The target is a lipoprotein from Cyanophyceae, possibly a single domain of it.

Target sequence: MKLTLKALWSLPLLLAACGGGTPSVADAEAALCGAIDDFGSSLAAYGQLTADSTVDELQTAREDVVSSYEAMKTAANTVQDARIVGVETAYADLQRTVDGISGRDTLGEAATQVSESLATVQTAREQLYSDLSCP

Starting nanobody (VHH), numbered sequentially along the chain: DVQLQESGGGLVQAGGSLRLSCAASGSLSSFFSVGWWRQAPGKEREFVARINKYGKIKLADSVKGRFTISIDSAENTLALQMNRLKPEDTAVYYCFAKSKTAYWGQGTQVTVSS

Predicted starting complex, target first:
């Protein structure tokens, strides 16, 4: 009887664990690896847009890049921010490239600038994935 | 707030199969990534499988070749087909869905007997 009462008293601790969201260090590292993968997928989808893409496709791809980047930053804050710096630097350069596109640029000039910056972000992301030994 | 509900867990002999399902109160297509984690008694929760909105699939090395993850868009369910089950696969299996926030199911018990 007393053991069952002590087990019932322990239920509040199990309820905190029963939320299914009690992360360990290993969970946080795996979550970061997943977020880096998702960011890579969103970058690839953004890079596949063409002049024939719809406004909805463009907007969705932009939103996916932003949200996956922010999710990756949040996951990195839980583990170790210093290794994400290369990706952050490349992403800031991509943002500046997109912001700097002039109405005087040809479509070819704009596409080339974005493609180069995008590839730099993907290279930095791949290096981060490798540095973390992500599966 | 999104609710996830796992089903399909149970007891199975080694070498057997189970199919887990996860139903969501919101559209699964609205999430960036959905998948499965598991937790064995006395162990940390570990990644099993995920699929993202672009169809990219990732499986843990320990389940490659035995487990398959899929989304049924018409039924709005996430599935995990588990074949050639081993006693080491015994765990509580959790569905997850992620966008800006991660949502988790309550879990379903899978027990694989020798």
């Amino acid at each position: 009887m007393k053991l069952t009462l002590k087990a019932l008293w322990s239920l509040p601790l199990l309820l905190a664990a029963c939320g299914g969201g009690t992360p360990s260090v290993a969970d946080a590292e795996a979550a970061l690896c997943g977020a880096i993968d998702d960011f890579g997928s969103s970058l690839a989808a953004y890079g596949q847009l063409t002049a024939d893409s719809t406004v909805d496709e463009l907007q969705t791809a932009r939103e996916d890049v932003v949200s996956s980047y922010e999710a990756m930053k949040t996951a990195a804050n839980t583990v170790q921010d210093a290794r994400i710096v290369g990706v952050e630097t490349a992403y800031a350069d991509l943002q500046r490239t997109v912001d700097g596109i002039s109405g005087r640029d040809t479509l070819g000039e704009a596409a080339t600038q974005v493609s180069e910056s995008l590839a730099t972000v993907q290279t930095a992301r791949e290096q981060l994935y490798s540095d973390l030994s992500c599966p | 707030d999104v609710q996830l509900q796992e089903s399909g867990g149970g007891l199975v002999q080694a070498g057997g199969s189970l199919r887990l399902s996860c139903a969501a109160s919101g559209s699964l297509s609205s999430f960036f990534s959905v998948g499965w984690w598991r937790q064995a008694p006395g162990k940390e929760r570990e990644f099993v499988a995920r699929i993202n909105k672009y169809g990219k699939i990732k499986l843990a090395d320990s389940v490659k070749g035995r487990f398959t993850i899929s989304i049924d868009s018409a039924e709005n369910t996430l599935a995990l087909q588990m074949n050639r089950l081993k006693p080491e696969d015994t765990a509580v299996y959790y569905c997850f869905a992620k966008s800006k926030t991660a949502y988790w199911g309550q879990g379903t018990q899978v027990t694989v007997s020798s």

All structures and effects described here come from computational prediction, not from measurement.

The first design, S33T/Y54H, ranks worse than the starting nanobody, which remains the baseline. Binder Tyr54 lies against target Ser41, Ser42, Ala45 and Asp64 and hydrogen-bonds to Asp64, while binder Ser33 only grazes target Asp38. Histidine is shorter than tyrosine and may be unable to span the same patch. The variant has no reliable placement on the target, however, so its contacts are unknown and the threonine could also be responsible.

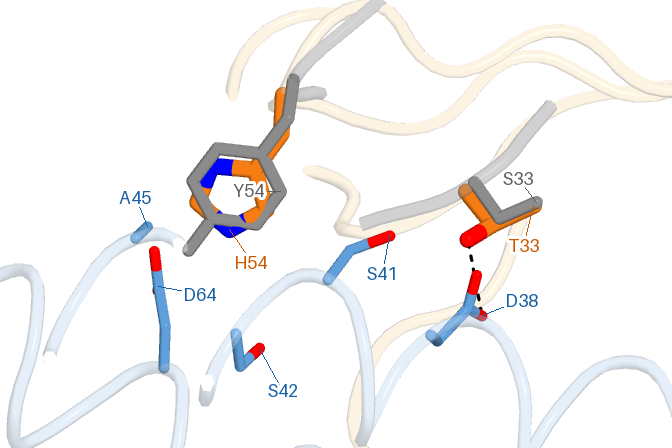
S33T/Y54H with target Asp38, Ser41, Ser42, Ala45 and Asp64, showing old side chains in gray, new ones in orange and target residues in blue. Here and below, any dashes link polar atoms that lie close in one sampled model; only those that persist from model to model count as bonds in the text.

F32L/K53H is disfavored by the calculation. In the baseline, binder Phe32 covers target Asp38, Ser42, Asp64 and Ser68, and binder Lys53 forms a salt bridge with that same Asp64. No dependable arrangement is predicted for the variant. Leucine keeps position 32 hydrophobic, whereas a mostly neutral histidine would probably give up the salt bridge.

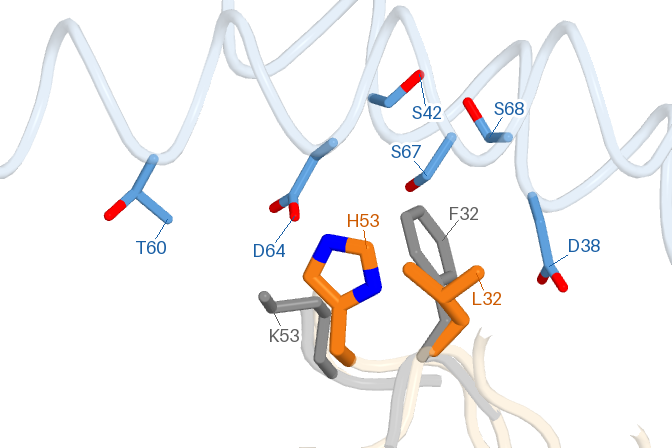
F32L/K53H laid onto the baseline pose, near target Asp38, Ser42, Asp64 and Ser68.

With Y54F/K56S, the design again ranks worse. Phenylalanine lacks the hydroxyl that binder Tyr54 offers to target Asp64, and serine lacks the charge that pairs binder Lys56 with target Asp37. The new geometry is uncertain, but removing two polar links to an acidic surface is a plausible cost.

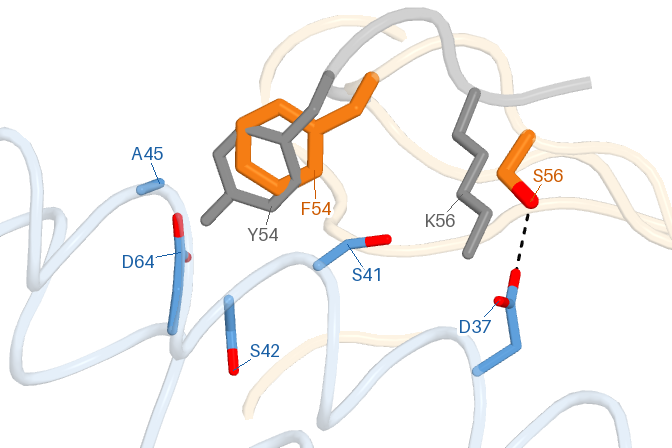
Y54F/K56S beside target Asp37, Ser41, Ser42, Ala45 and Asp64.

The calculation favors F32L/S99N, which becomes the baseline. Binder Leu32 keeps the phenylalanine's contacts with target Asp64 and Ser68, leaves Asp38 and Ser42, and reaches Ser67. Binder Asn99 brushes target Ala71, where serine had no lasting contact. Nearby, binder Asn52 gains a hydrogen bond to target Asp38, perhaps because removing the ring opens that carboxylate to a polar partner. Since F32L also appears in the disfavored pairing with K53H, suspicion there shifts toward the histidine, although neither design isolates a mutation.

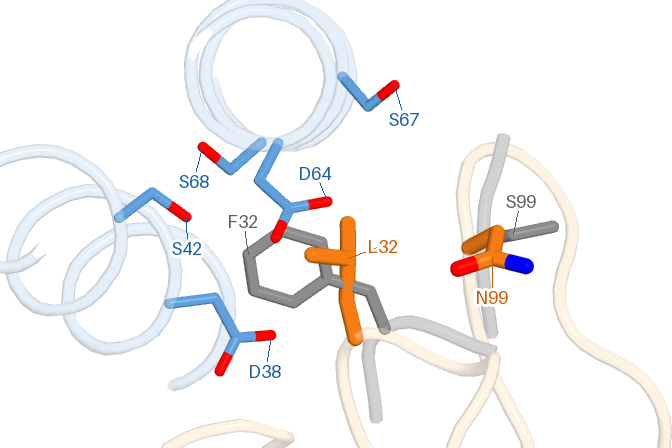
F32L/S99N with target Asp38, Ser42, Asp64, Ser67 and Ser68.

Y54L/K56R ranks far worse than this new baseline and is dropped. A leucine side chain cannot reproduce the hydrogen bond from binder Tyr54 to target Asp64, and it offers no flat ring to target Ser41, Ser42 and Ala45. Arginine preserves the charge that binder Lys56 presents to target Asp37, so it looks the milder change. That is only an inference, as the variant cannot be placed with confidence.

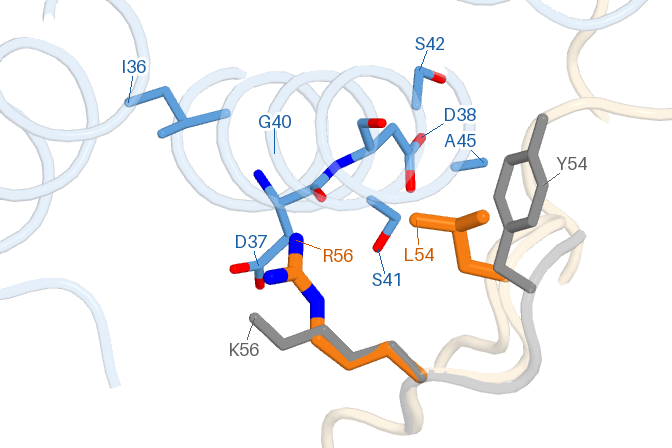
Y54L/K56R superimposed on the baseline pose, near target Asp37, Ser41, Ser42 and Ala45.

The K100N/A102W design ranks better, and both mutations are carried forward. Binder Ala102, in CDR3, has no persistent contact, but Trp102 reaches target Ala31 and rests against it. An alanine on a helix leaves a small nonpolar surface exposed, which a broad indole ring can cover. Binder Lys100 only skims target Ser67, and Asn100 makes similarly light contact with target Ser67, Glu70 and Ala71. The tryptophan packing is the more visible explanation, though the asparagine may contribute.

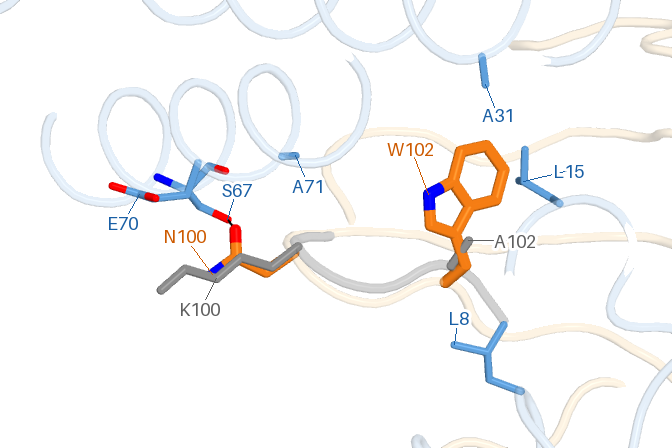
K100N/A102W with target Ala31, Ser67, Glu70 and Ala71.

L32V/Y54I is strongly disfavored by the calculation. In the baseline, binder Leu32 sits against target Ser67 and Ser68, and binder Tyr54 still links the target's Ser41 patch to Asp64. Both replacements branch close to the backbone and have less reach, and the isoleucine side chain cannot hydrogen-bond. They may leave gaps at the interface, but there is no trustworthy structure to confirm it.

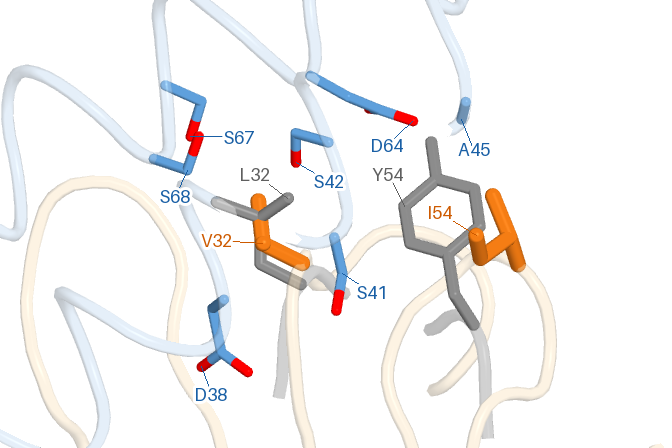
L32V/Y54I among target Ser41, Ser42, Ala45, Asp64, Ser67 and Ser68.

Introducing R50W/Y103F gives a design that ranks far worse. Binder Arg50 lies over target Gly34 and forms a salt bridge with Asp37, whereas binder Tyr103 makes no sustained contact with the target. Tryptophan removes the charge and puts a rigid double ring close to the target helix, where it may fit poorly. With the variant's position unresolved, an indirect effect of Y103F remains possible too.

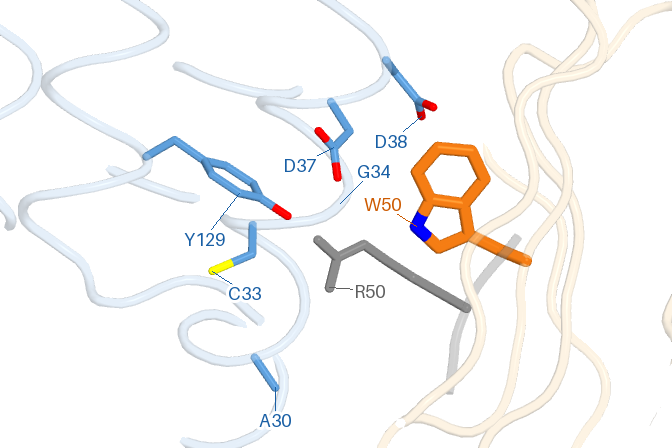
R50W with target Ala30, Cys33, Gly34, Asp37, Asp38 and Tyr129.

The calculation heavily disfavors K53D/N99D. Binder Lys53 pairs with target Asp64, so an aspartate here would turn attraction into repulsion. Binder Asn99 has only a glancing contact with target Ala71, but its replacement adds another negative charge facing an acidic protein. No convincing complex emerges, and electrostatic mismatch is a reasonable interpretation.

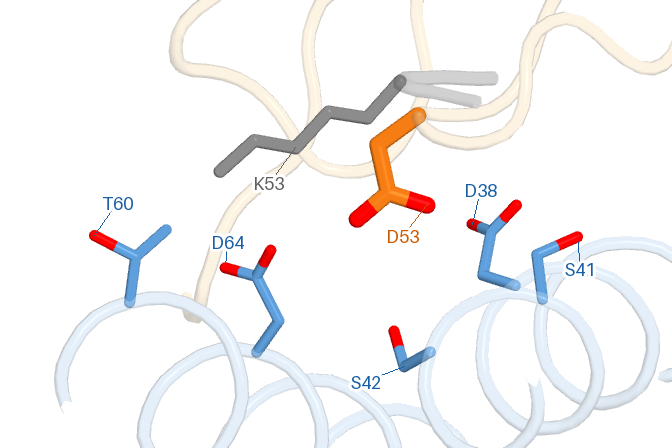
K53D laid onto the baseline pose, with target Asp38, Ser41, Ser42, Thr60 and Asp64.

L32F/W102V ranks far worse, leaving the baseline unchanged. The restored binder Phe32 returns to target Asp38, Ser42, Asp64 and Ser68, while binder Val102 scarcely reaches the target Ala31 that tryptophan covers. The nanobody also moves. Its Ser33 gains a hydrogen bond to target Asp38, its Phe47 meets target Pro135, and its Arg50 packing moves from target Gly34 to Asp37. Meanwhile, binder Trp37 loses target Asp27, and binder Asn52 loses its hydrogen bond to target Asp38. That bond appears with Leu32 and vanishes with Phe32, supporting the idea that the ring interferes with it, though the loss of Trp102 may matter as much.

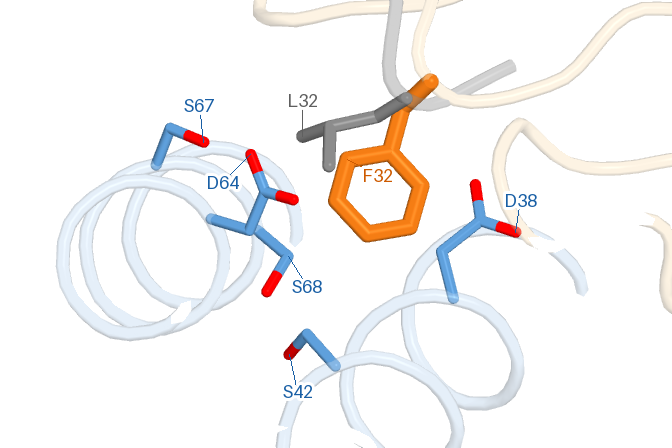
L32F beside target Asp38, Ser42, Asp64, Ser67 and Ser68.

The pair L32Y/Y54F is strongly disfavored and yields no dependable pose. Tyrosine puts a ring back where binder Leu32 fits against target Ser67 and Ser68. Phenylalanine at binder position 54 keeps the ring but forfeits the hydroxyl bond to target Asp64. Both designs containing Y54F rank below their baselines, which suggests that the hydroxyl matters, although each carries a second mutation.

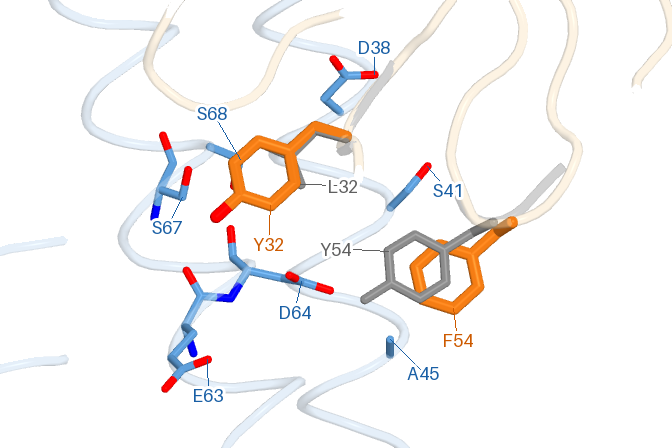
L32Y/Y54F overlaid on the baseline pose, near target Ser41, Ala45, Asp64, Ser67 and Ser68.

S33Q/R50F is favored by the calculation and becomes the baseline. Where binder Ser33 hardly reaches target Asp38, the longer Gln33 lies against it and hydrogen-bonds both to it and to the backbone of target Gly34. Binder Phe50 gives up the arginine's salt bridge to target Asp37 and instead rests on Gly34 and Asp37. Glycine leaves the helix backbone accessible, which suits both a flat ring and an amide. The pose shifts, and binder Lys58 gains a hydrogen bond to target Tyr129. The salt bridge is thus dispensable in this setting. The contrast with R50W may reflect the smaller ring or the different accompanying mutation.

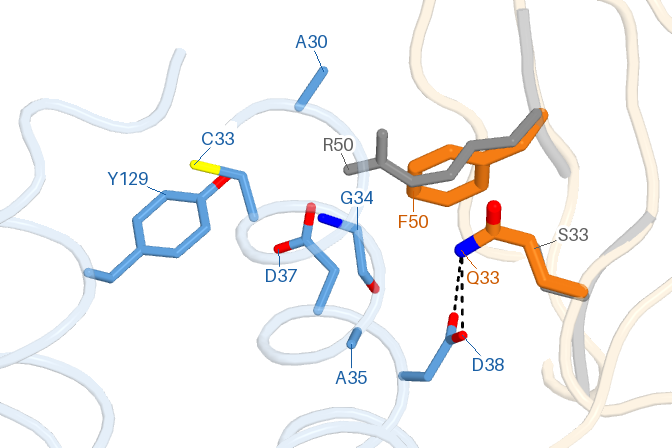
S33Q/R50F with target Gly34, Asp37, Asp38 and Tyr129.

Against this baseline, F50R/K98Q ranks far worse. It removes the binder Phe50 ring from target Gly34 and Asp37, and it neutralizes binder Lys98, which forms a salt bridge with target Asp38. Arginine could in principle recover its old pairing, but the prediction is too uncertain to show this. Either loss could account for the drop.

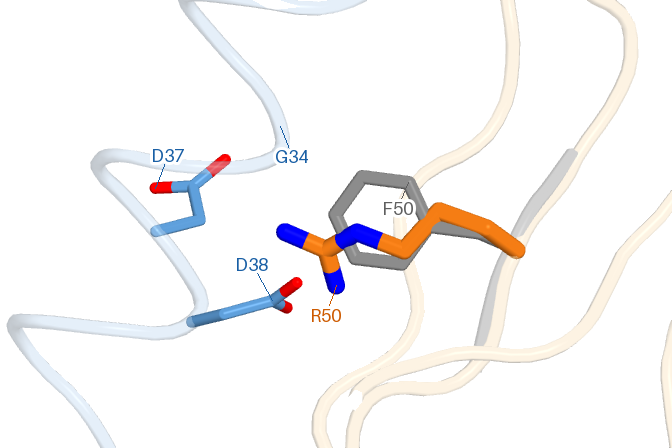
F50R laid onto the baseline pose, beside target Gly34, Asp37 and Asp38.

The calculation strongly disfavors Y54R/K58N. Arginine might seem a suitable partner for target Asp64, but its flexible chain may not replace the binder Tyr54 ring across target Ser41, Ser42 and Ala45. Asparagine is probably too short to keep the hydrogen bonds from binder Lys58 to target Tyr129 and the backbone of Pro135. Neither idea can be checked, because the variant has no well-defined placement.

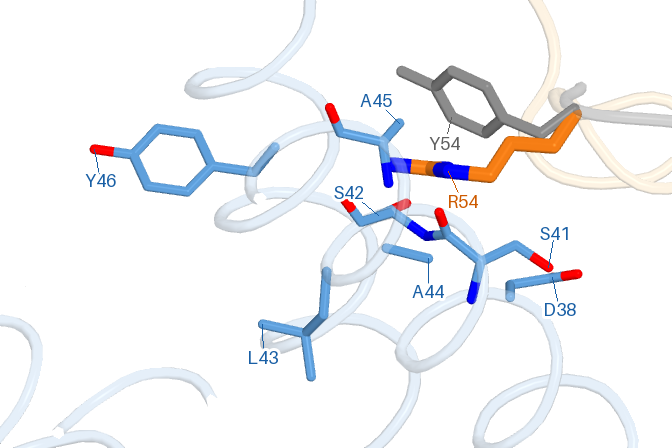
Y54R superimposed on the baseline pose, near target Asp38, Ser41, Ser42 and Ala45.

F50R/N99S restores two starting residues and ranks far worse. Binder Asn99 only brushes target Ser67 and Ala71, so the larger visible sacrifice is again the packing of binder Phe50 on target Gly34 and Asp37. Arginine may be less compatible with the arrangement adopted around binder Gln33. Still, the new contacts are unresolved, and serine could also alter the CDR3 loop.

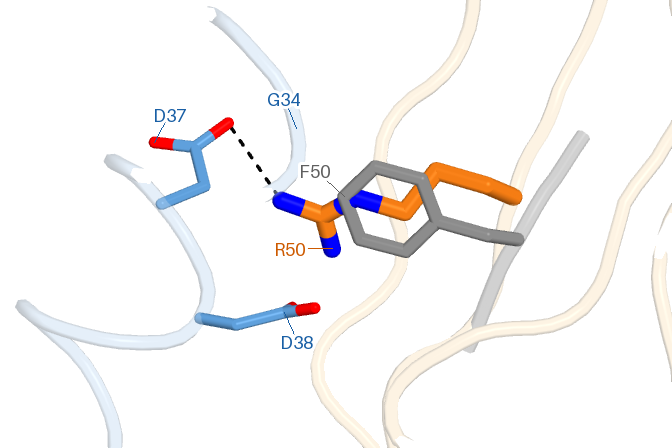
F50R with target Gly34, Asp37 and Asp38.

With K56R/N100W, the design is heavily disfavored. Binder Asn100 hydrogen-bonds to target Thr74 in the current baseline, and binder Lys56 both lies against target Asp37 and forms a salt bridge with it. A bulky tryptophan may disrupt the small polar contact, while arginine keeps the charge but changes its reach and shape. No reliable pose is available to separate these possibilities.

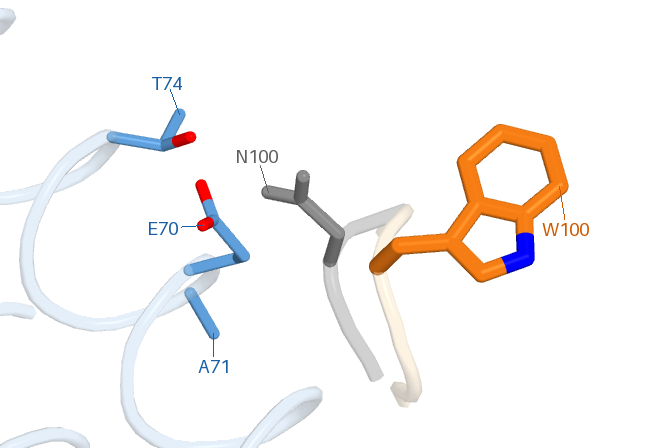
N100W overlaid on the baseline pose, with target Glu70, Ala71 and Thr74.

The F50R/F96L design ranks far worse. Here the new contacts are resolved: binder Arg50 lies on target Gly34 and recovers the salt bridge to Asp37. However, binder Gln33 loses its packing against target Asp38, and binder Lys58 loses its hydrogen bond to target Tyr129. This suggests that Phe50 supports neighboring contacts worth more than one ion pair. Binder position 96 has no stable target contact as either phenylalanine or leucine, so contacts cannot explain any share it has in the result.

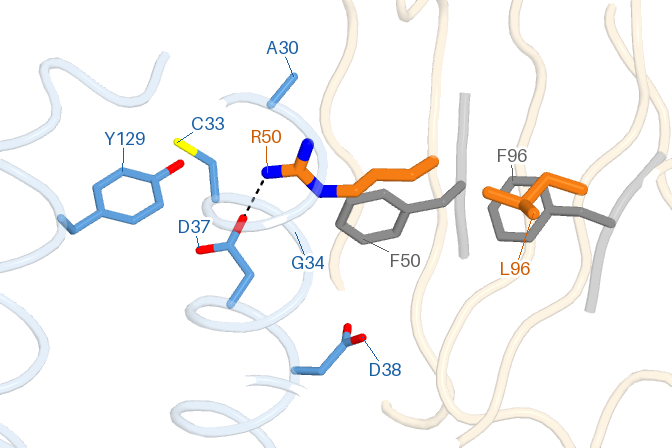
F50R/F96L with target Gly34, Asp37, Asp38 and Tyr129.

Y54L/K58Q is strongly disfavored by the calculation and is not kept. Leucine again removes the ring and hydroxyl with which binder Tyr54 engages target Ser41, Ser42, Ala45 and Asp64. Glutamine can donate hydrogen bonds, but it is neutral and shorter than binder Lys58, so it may not hold both target Tyr129 and the Pro135 backbone. The variant's own contacts remain uncertain.

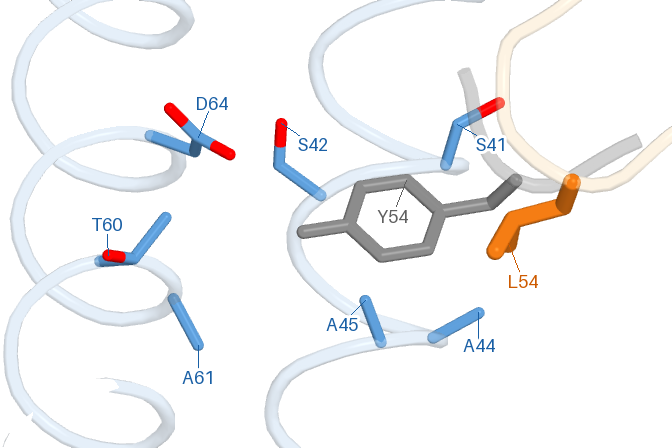
Y54L among target Ser41, Ser42, Ala45 and Asp64.

The best design overall is the one produced by S33Q/R50F, which carries F32L/S33Q/R50F/S99N/K100N/A102W relative to the start. It ranks far better than the starting nanobody, and its interface is predicted with moderate confidence.

Final sequence: DVQLQESGGGLVQAGGSLRLSCAASGSLSSFLQVGWWRQAPGKEREFVAFINKYGKIKLADSVKGRFTISIDSAENTLALQMNRLKPEDTAVYYCFAKNNTWYWGQGTQVTVSS

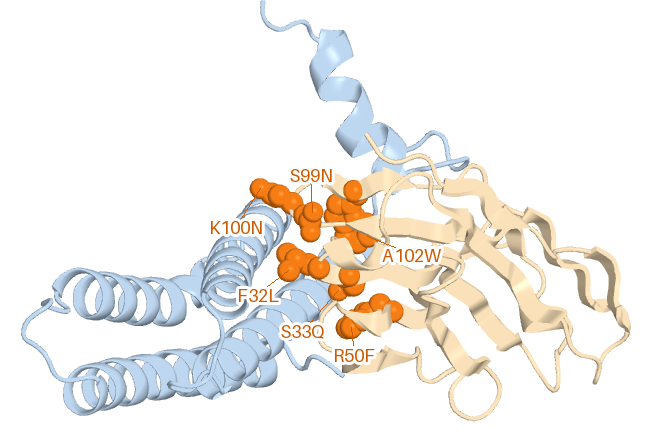
The whole final complex, with the target in pale blue, the binder in pale orange and side chains that differ from the start as orange spheres.

The predictions favor a binder that meets this target's helical, acidic face with positive charges and hydrogen-bond donors. Binder Lys53, Lys56 and Lys98 pair with target Asp64, Asp37 and Asp38, respectively, and binder Lys58 reaches target Tyr129 and Pro135. Amides extend this network: binder Gln33 bonds to target Gly34 and Asp38, binder Asn52 to target Asp38 and Ser41, and binder Asn100 to target Thr74.

Over the target's small residues, the predictions favor close packing by side chains of suitable size. The binder places Leu32 by target Ser67 and Ser68, Phe50 over target Gly34, and Trp102 on target Ala31. Its Tyr54 combines both roles, covering target Ser41, Ser42 and Ala45 while bonding to Asp64, and every design that replaces it ranks worse.

Because mutations come in pairs, these preferences are inferred from patterns across designs. On that evidence, the predictions argue against replacing binder Tyr54, removing or reversing the interface lysine charges, returning a ring to position 32, adding bulk at 100 or shrinking Trp102. At binder position 50 they favor phenylalanine alongside Gln33, even though arginine offers an extra salt bridge.